# A nanobody against a glyoxalase-family protein

The starting nanobody lay across a helix of its target, a glyoxalase/fosfomycin resistance/dioxygenase domain-containing protein from the Terrabacteria group.

Target: MAFRFEAAFVTISAFNLEEITQFYRQFFQQEPIGAKPHSYVEFYVANLCLGIFRPHESSKEEFARVGKNPMSICLEVSDLDEAIARITALGYAPPGGVIHTPHGREVYAYDPEQNRLILHQSWS

Starting nanobody: QVQLVESGGGLVQAGGSLRLSCVVSGSITDDNVMGWYRQAPGKQRELVAAISMEGNIFYVDSVKGRFTISKDNAKKTVYLQMNSLKPEDTADYFCNLLNVDLPEESVWGQGTQVTVSS

A model of the two together, with the target as the first chain:
């Protein structure tokens, strides 16, 4: 019998689950959802399900950050200036400037675990 | 009820300097960020600089190295020091207070005009 994919979503790990949950709660303007709020939470933003989990102690080295992460969470926003102001207020001002693309404007921002967020606003 | 009052605008020759001030009346929380925006005639309002209550700062590229945002928490005042002004900096400058938990409660000042003559 052939298998099929039943669901897909992205997960990230966080040793300080409370801090990253508060960051995404405020950035997404959304309360987290989760059956195990002390070890795993979810956010649903646009068409993305983002899961966040606290690693078991036995897996600590598996999820330790080593080098740069090539992955990014790309978020299309309706107002890049407002998104920049909001993430700056949360303490995570984008370290670089606005990048002009053929299709709009964007910045690279980083969450409390240093995961890259690409905030992009298309041409209006 | 929070209100913002900008001051310090005026007419200045290219290469000159101005310092804008924005005084906040009412309550400010640690969840707030202060921003300076500008709107040139016929253009949309755009972000210039932002500063969080904890001191995180963002500048747009067109002002980096020339403008400095700062705050004085005791005076509930945010400043924009504008050096090496160019005619392209001519605009109405607006102070904005954003609350990250209640963004619909963001507040704008009435603006202060900056005119840079060539």
């Amino acid at each position: 019998m052939a298998f099929r994919f039943e669901a897909a979503f992205v997960t990230i790990s966080a040793f300080n689950l409370e801090e990253i949950t508060q960051f995404y709660r405020q950035f997404f303007q959304q309360e987290p959802i989760g059956a195990k709020p002390h070890s795993y939470v979810e956010f649903y933003v646009a068409n993305l399900c983002l899961g966040i989990f606290r690693p078991h102690e036995s897996s600590k080295e598996e999820f330790a950050r080593v080098g740069k992460n090539p992955m990014s969470i790309c978020l299309e926003v309706s107002d890049l200036d407002e998104a920049i102001a909001r993430i700056t207020a949360l303490g995570y001002a984008p370290p670089g400037g606005v990048i002009h693309t053929p299709h709009g404007r964007e910045v690279y921002a980083y969450d409390p675990e240093q995961n890259r967020l690409i905030l992009h606003q298309s041409w209006s | 009820q929070v209100q913002l009052v900008e001051s310090g605008g005026g007419l200045v020759q290219a290469g000159g300097s101005l310092r804008l001030s924005c005084v906040v009346s009412g309550s400010i929380t640690d969840d707030n960020v202060m921003g300076w925006y500008r709107q040139a005639p016929g253009k949309q309002r755009e972000l210039v600089a932002a500063i969080s209550m904890e001191g995180n700062i963002f500048y747009v590229d067109s002002v980096k190295g020339r403008f400095t945002i700062s705050k004085d928490n005791a005076k509930k005042t945010v400043y924009l020091q504008m050096n090496s002004l160019k005619p392209e900096d001519t605009a109405d400058y607006f102070c904005n207070l954003l609350n990250v938990d209640l963004p619909e409660e963001s507040v704008w000042g009435q603006g202060t005009q900056v005119t840079v003559s060539s």

Numbering is sequential along each chain, not an antibody scheme. Framework Leu47 gripped target Asp81 and Ile84, while binder Val33, Ser52, Leu98 and Val100 covered the helix from Ala85 to Leu90. CDR2 reached the following loop, and in CDR3, Asp101 met target Arg25 and Gln26. All structures and binding outcomes here were computed, and none was measured.

Mutations always refer to the binder, and each candidate was built on the incumbent, the best design so far.

## CDR2 and the end of the helix

The first candidate was Asp31Lys/Ser52Arg/Ile57Val/Pro103Val. Asp31 had grazed target Gln26 and Ala89, Ile57 had brushed Thr88 and Ala93, Ser52 had rested on Ala89, and Pro103 on Gln29. Computed binding fell sharply, with no reliable pose. Arginine may have been too large for serine's place against the helix.

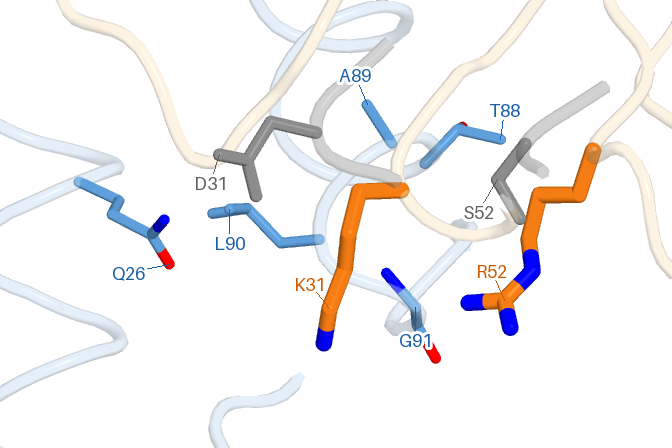
Ser52Arg and Asp31Lys near target Gln26, Thr88 and Ala89, with old side chains gray, new ones orange and target residues blue. Throughout, dashed lines are the polar contacts of just the one model drawn; the description keeps to bonds found in a majority of the models.

Asn56Ser/Phe58Tyr changed residues lying against target Gly91 and against Ile84 and Pro94, respectively. Predicted affinity was higher, and this became the incumbent. Ser56 hydrogen-bonded to the target's Ala93 backbone, Tyr58 kept Ile84, and Val100 gained Gln26. The new bond may have helped, but neither mutation was tested alone.

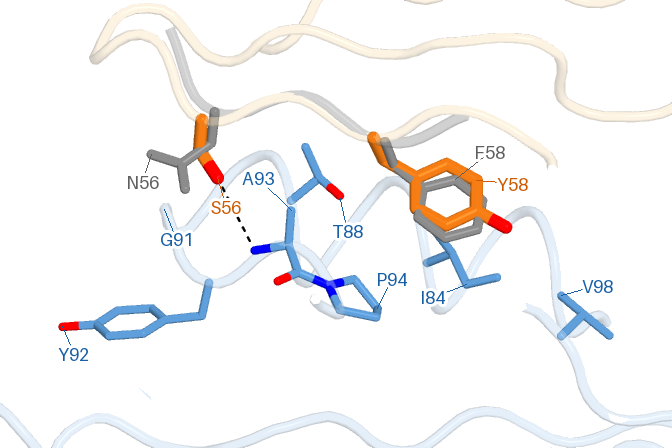
Phe58Tyr and Asn56Ser beside target Ile84, Gly91, Ala93 and Pro94.

Ser56Ala/Ile57Asp/Pro103Met altered that serine, an isoleucine skimming target Ala93, and the proline on Gln29. It underperformed in silico. Met103 retained Gln29, but Ala56, lacking a hydroxyl, lost the hydrogen bond and the Gly91 contact, a plausible cost.

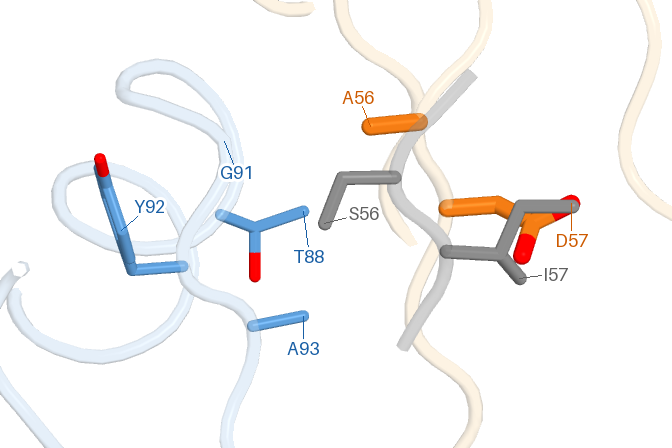
Ser56Ala and Ile57Asp near target Thr88, Gly91 and Ala93.

In Asp30Asn/Ser56Asn/Leu102Asp/Ser106His, only Ser56 had steadily touched the target, at Gly91 and Ala93. This was a predicted gain, and all four mutations were carried forward. The restored Asn56 lay on target Thr88 and Gly91, so serine's hydrogen bond was apparently dispensable. Binder Ala50 gained Ala85, Tyr58 gained Thr88, and the Asn99 backbone bonded to Arg86. Some Leu98 and Val100 packing went, suggesting a modest reseating on the helix.

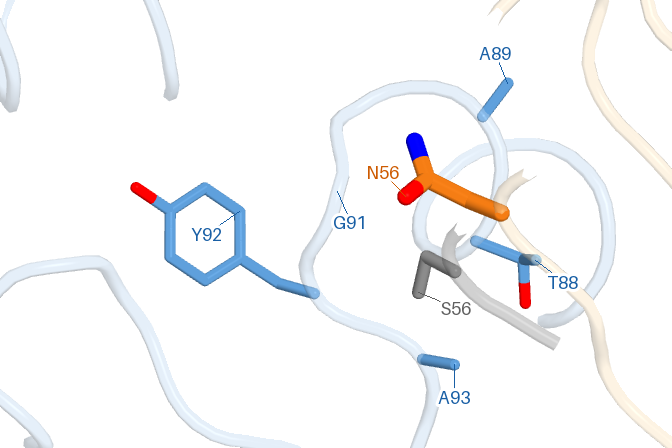
Ser56Asn beside target Thr88, Gly91 and Ala93.

## CDR1, CDR3 and the helix face

Asp31Ala/Glu54Gln/Glu105Lys removed acidic side chains, of which only Asp31 had even grazed the target, at Gln26. The predicted loss was large. Despite gains elsewhere, the recently acquired Ala50, Tyr58 and Asn99 contacts vanished. The mutated residues hardly met the target, so the effect was probably indirect.

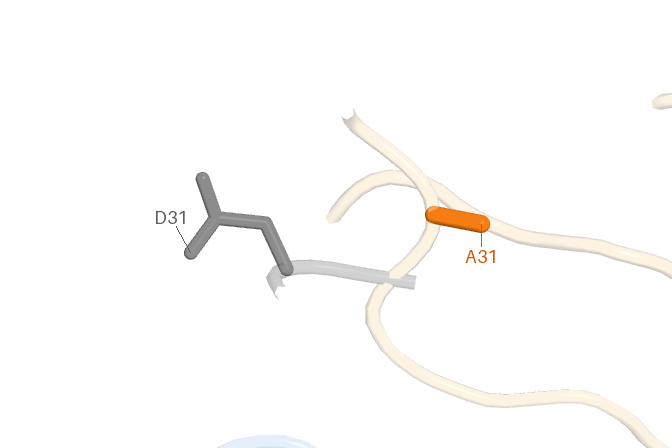
Asp31Ala, with the old binder laid onto the new pose and no target residue close enough to draw.

Next came Asp31Tyr/Tyr58Arg/Val100Ile/Asp101Gly. Asp31 had skirted target Gln26, and Tyr58 had covered Ile84, Thr88, Ala93 and Pro94. Val100 had touched Leu90 and bonded through its backbone to Gln29, while Asp101 had bonded to Gln26. Predicted affinity was far lower, and no dependable pose emerged. Losing both an aromatic ring and a polar anchor could account for that.

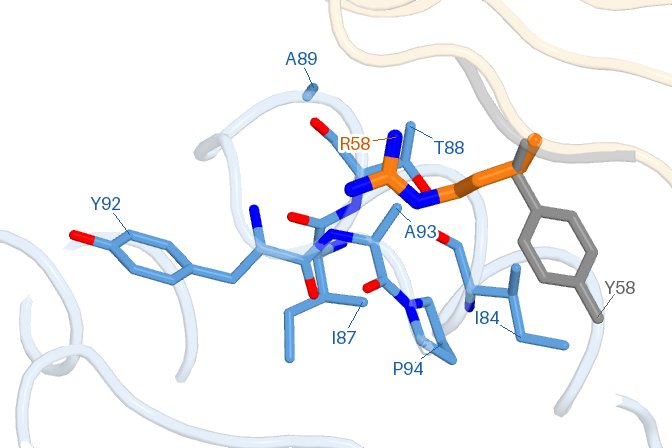
Tyr58Arg, laid onto the incumbent's pose, near target Ile84, Thr88, Ala93 and Pro94.

Val33Tyr/Asp101Ser/Asp102Gln/His106Arg replaced the valine on target Ala89, the partner of Gln26, and residues brushing Gln29 and Glu82. Computed binding dropped steeply, leaving the placement uncertain. Tyrosine may not have fitted where valine met the helix.

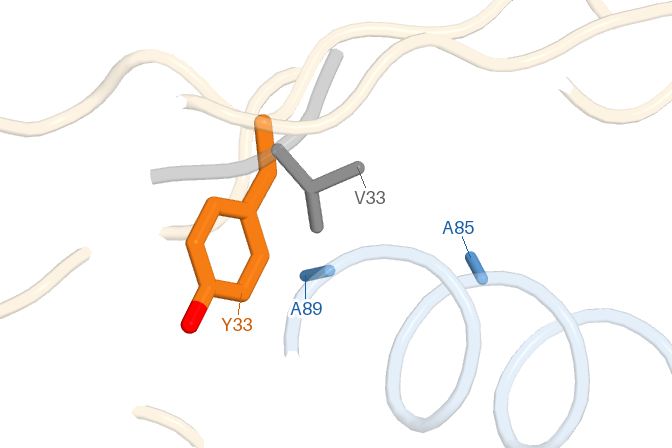
Val33Tyr, laid onto the incumbent's pose, by target Ala85 and Ala89.

Glu104Ser/Glu105Lys changed CDR3 glutamates with no stable target contact. It was predicted to be very harmful. Neither replacement reached the target, yet binder Ala50 left Ala85 and Asn99 lost its bond to Arg86. Altered charge or loop shape might have been responsible.

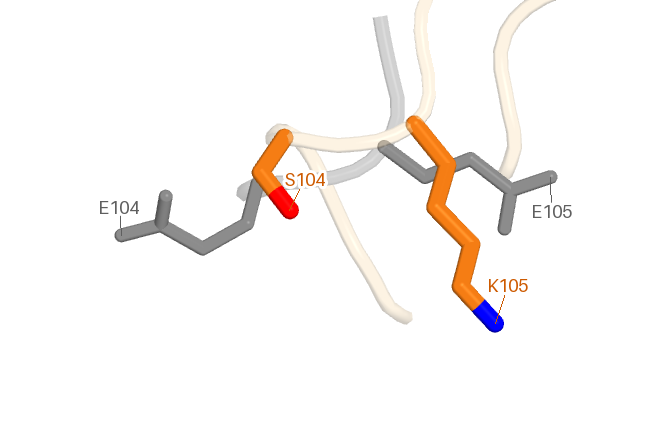
Glu104Ser and Glu105Lys, with no target residue close enough to draw.

In Ile57Thr/Asp101Asn/His106Ser, Ile57 had skimmed target Thr88 and Ala93, Asp101 had bonded to Gln26, and His106 had grazed Glu82. The candidate underperformed badly in silico. Asn101 only brushed Gln26 and Gln29, while Ala50 and Asn56 lost helix contacts. The missing hydrogen bond may have contributed.

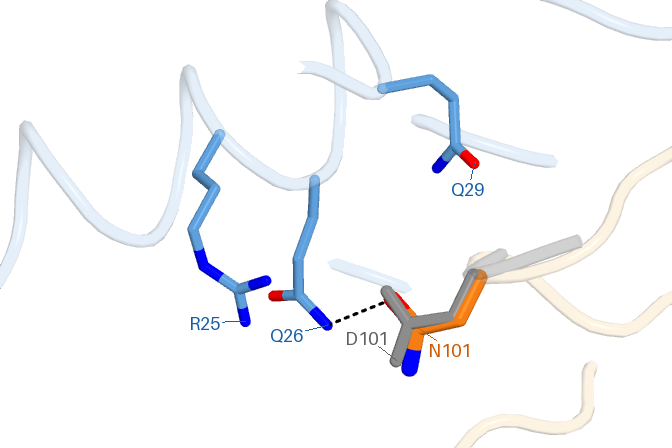
Asp101Asn near target Arg25, Gln26 and Gln29.

Asp31Ala/Asn32Asp moved a negative charge from a residue grazing target Gln26 to one without a steady partner. Predicted affinity was much lower. Val33 and Val100 found new helix contacts, but the Ala50–Ala85 and Val100–Leu90 packing and Asp101's bond to Gln26 disappeared, hinting that CDR1 influenced how the other loops sat.

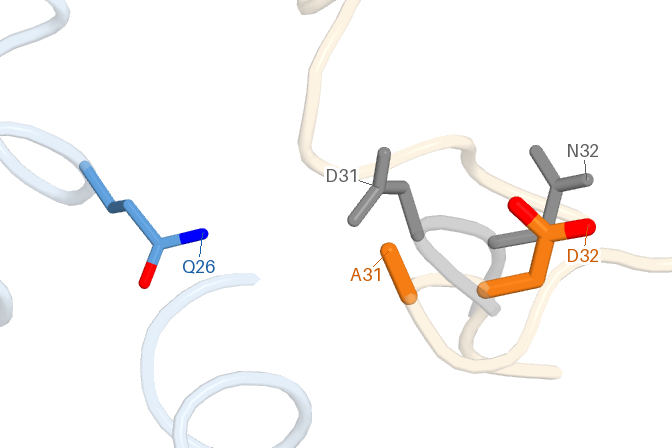
Asp31Ala and Asn32Asp near target Gln26.

Asp31Ala/Glu54Gln paired the same change near target Gln26 with one at a glutamate lacking steady contact. It was predicted to be harmless, with no gain, and the incumbent stayed. Gln54 merely brushed Ala89. By comparison, adding Glu105Lys had evidently caused the earlier loss in this background.

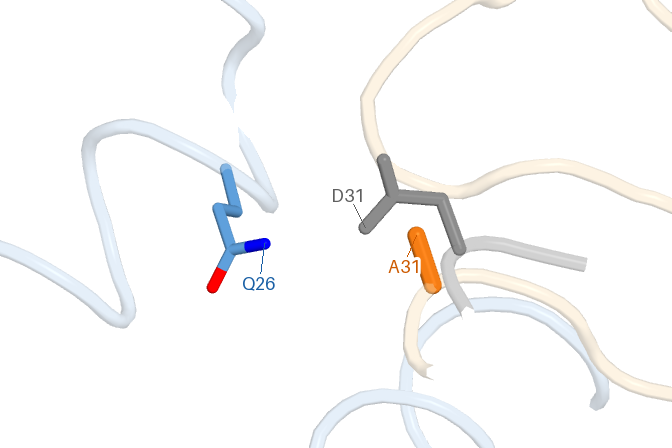
Asp31Ala near target Gln26.

Asp31Trp/Ala50Arg/Asn56Ile/Ile57Val changed the alanine on target Ala85, the asparagine on Thr88 and Gly91, and the light contacts at 31 and 57. Computed binding went far down, without a credible pose. An alanine facing another alanine probably left little room for arginine.

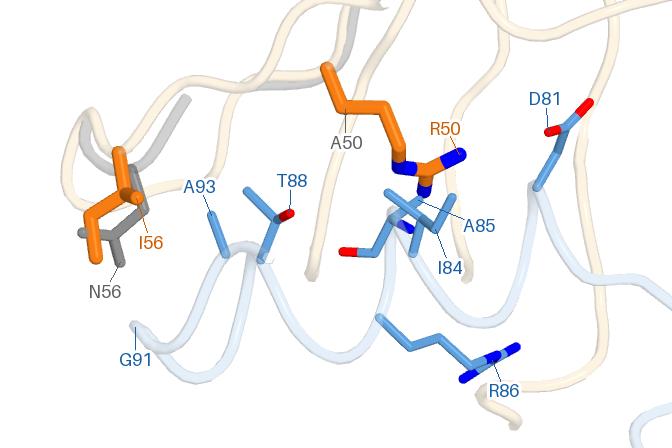
Ala50Arg and Asn56Ile, laid onto the incumbent's pose, near target Ala85, Thr88 and Gly91.

Val33Thr/Tyr58Phe/Leu98Phe/Pro103Lys altered residues resting on target Ala89, the Ile84–Pro94 patch, Glu82 and Gln29, respectively. A heavy predicted loss followed, with no trustworthy pose. Extra bulk at 98 or a more flexible CDR3 could have been the cause.

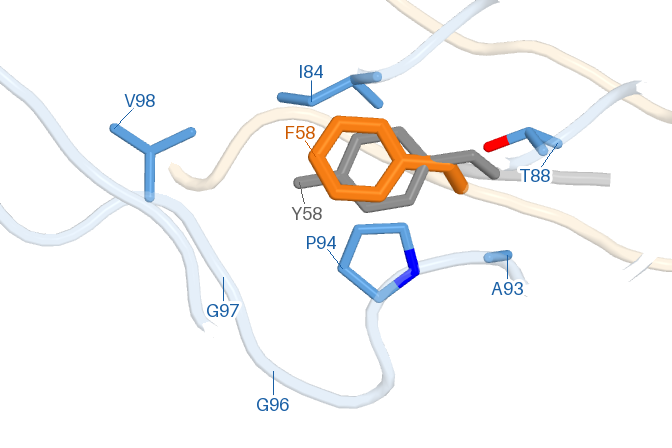
Tyr58Phe near target Ile84, Thr88, Ala93 and Pro94.

Asp31Ala/Asn32Asp/Glu105Lys involved residues whose only contact was Asp31's glancing one with target Gln26. It outperformed the incumbent in silico and replaced it. None of the new side chains steadily touched the target, though Val100 gained Arg86. Glu105Lys thus turned the unfavorable Asp31Ala/Asn32Asp pair into a predicted gain, despite hurting alongside Asp31Ala/Glu54Gln. The contacts did not explain this reversal.

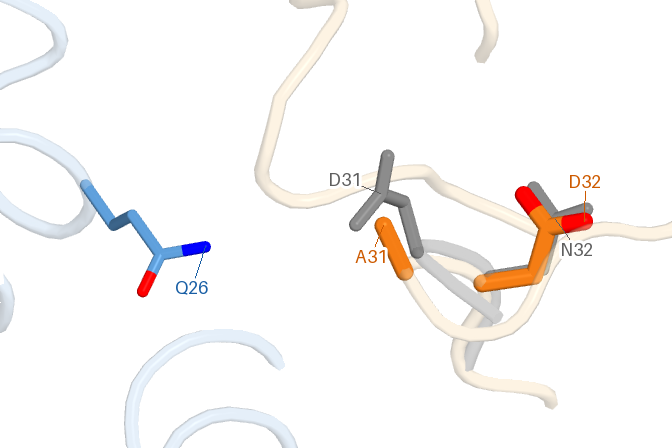
Asp31Ala and Asn32Asp beside target Gln26.

## Positions 58 and 98 and their neighbors

In Asn56Ser/Ile57Phe/Leu98Tyr, Asn56 had lain on target Thr88 and Gly91, Ile57 had brushed Thr88 and Ala93, and Leu98 had sat on Glu82 and Arg86. Predicted affinity fell a long way. Ser56 bonded to the Gly91 backbone and Tyr98 spread over Ala85, Arg86 and Ala89, but Ala50, Ser52 and Tyr58 each lost helix packing. The larger ring may have displaced them.

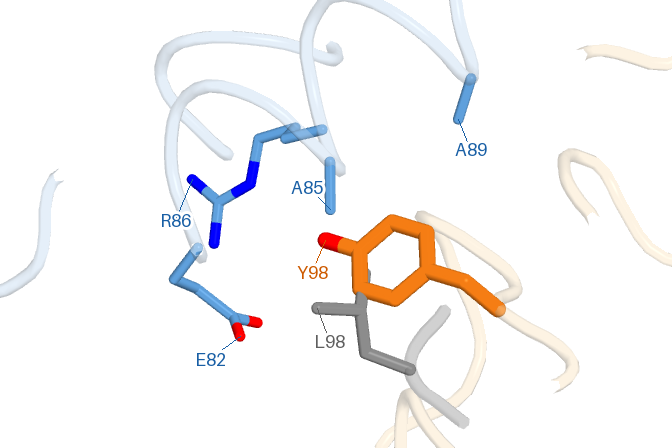
Leu98Tyr against target Glu82, Ala85, Arg86 and Ala89.

Tyr58Ile/Leu98Phe replaced the ring on target Ile84, Thr88, Ala93 and Pro94 and the leucine on Glu82 and Arg86. It was predicted to be strongly harmful. The pose shifted: Ile58 kept only Thr88, Phe98 sat on Ala85 and Arg86, and Leu47, Ala50 and Asn56 lost packing. Isoleucine probably could not span the ring's patch, and Phe98 may have added crowding.

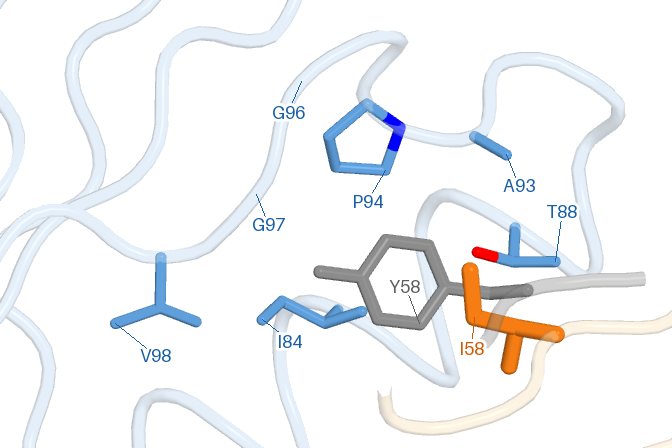
Tyr58Ile near target Ile84, Thr88, Ala93 and Pro94.

Tyr58Phe/Asp101Asn/His106Asn changed that same ring, the partner of target Gln26, and the histidine grazing Glu82. Computed binding was essentially unchanged, so the incumbent remained. Phe58 held Ile84, Thr88 and Pro94, and this time Asn101 kept the Gln26 bond. Neither the hydroxyl at 58 nor the charge at 101 seemed essential here.

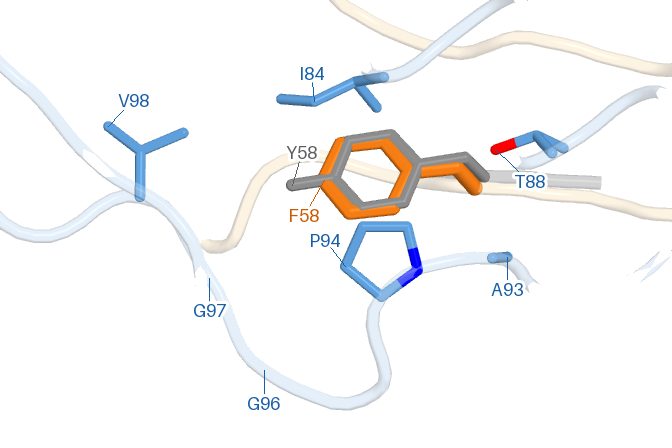
Tyr58Phe beside target Ile84, Thr88, Ala93 and Pro94.

## The whole interface

The best design carried Asp30Asn/Asp31Ala/Asn32Asp/Phe58Tyr/Leu102Asp/Glu105Lys/Ser106His. Its predicted affinity was far higher than the start's, and its interface was modelled with confidence.

Final nanobody: QVQLVESGGGLVQAGGSLRLSCVVSGSITNADVMGWYRQAPGKQRELVAAISMEGNIYYVDSVKGRFTISKDNAKKTVYLQMNSLKPEDTADYFCNLLNVDDPEKHVWGQGTQVTVSS

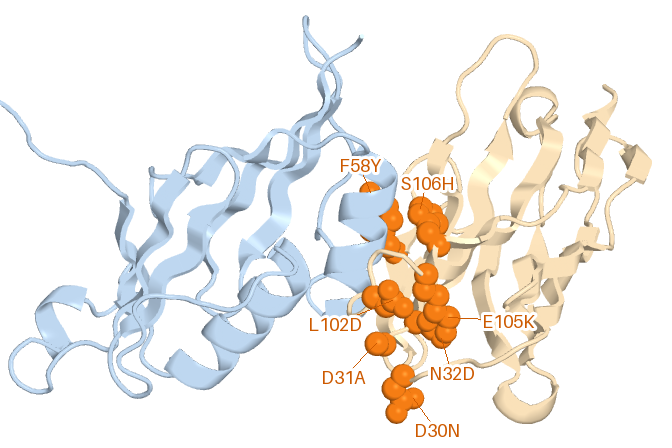
The final complex, with the target pale blue, the binder pale orange and side chains that differ from the start as orange spheres.

The predictions favored a close fit along the target's Asp81–Leu90 helix, with Leu47 at one end, compact Val33, Ala50 and Ser52 over Ala85 and Ala89, and aliphatic Leu98 and Val100 around Arg86. They also favored an aromatic ring at binder position 58, asparagine or serine at 56, and aspartate or asparagine at 101 able to bond to target Gln26.

Large side chains at 33, 50, 52 or 98, and non-aromatic ones at 58, appeared only in candidates with heavy predicted losses, although always alongside other mutations. The models argued for avoiding them, and for judging peripheral charge changes in combination, since the same mutation could help in one background and hurt in another.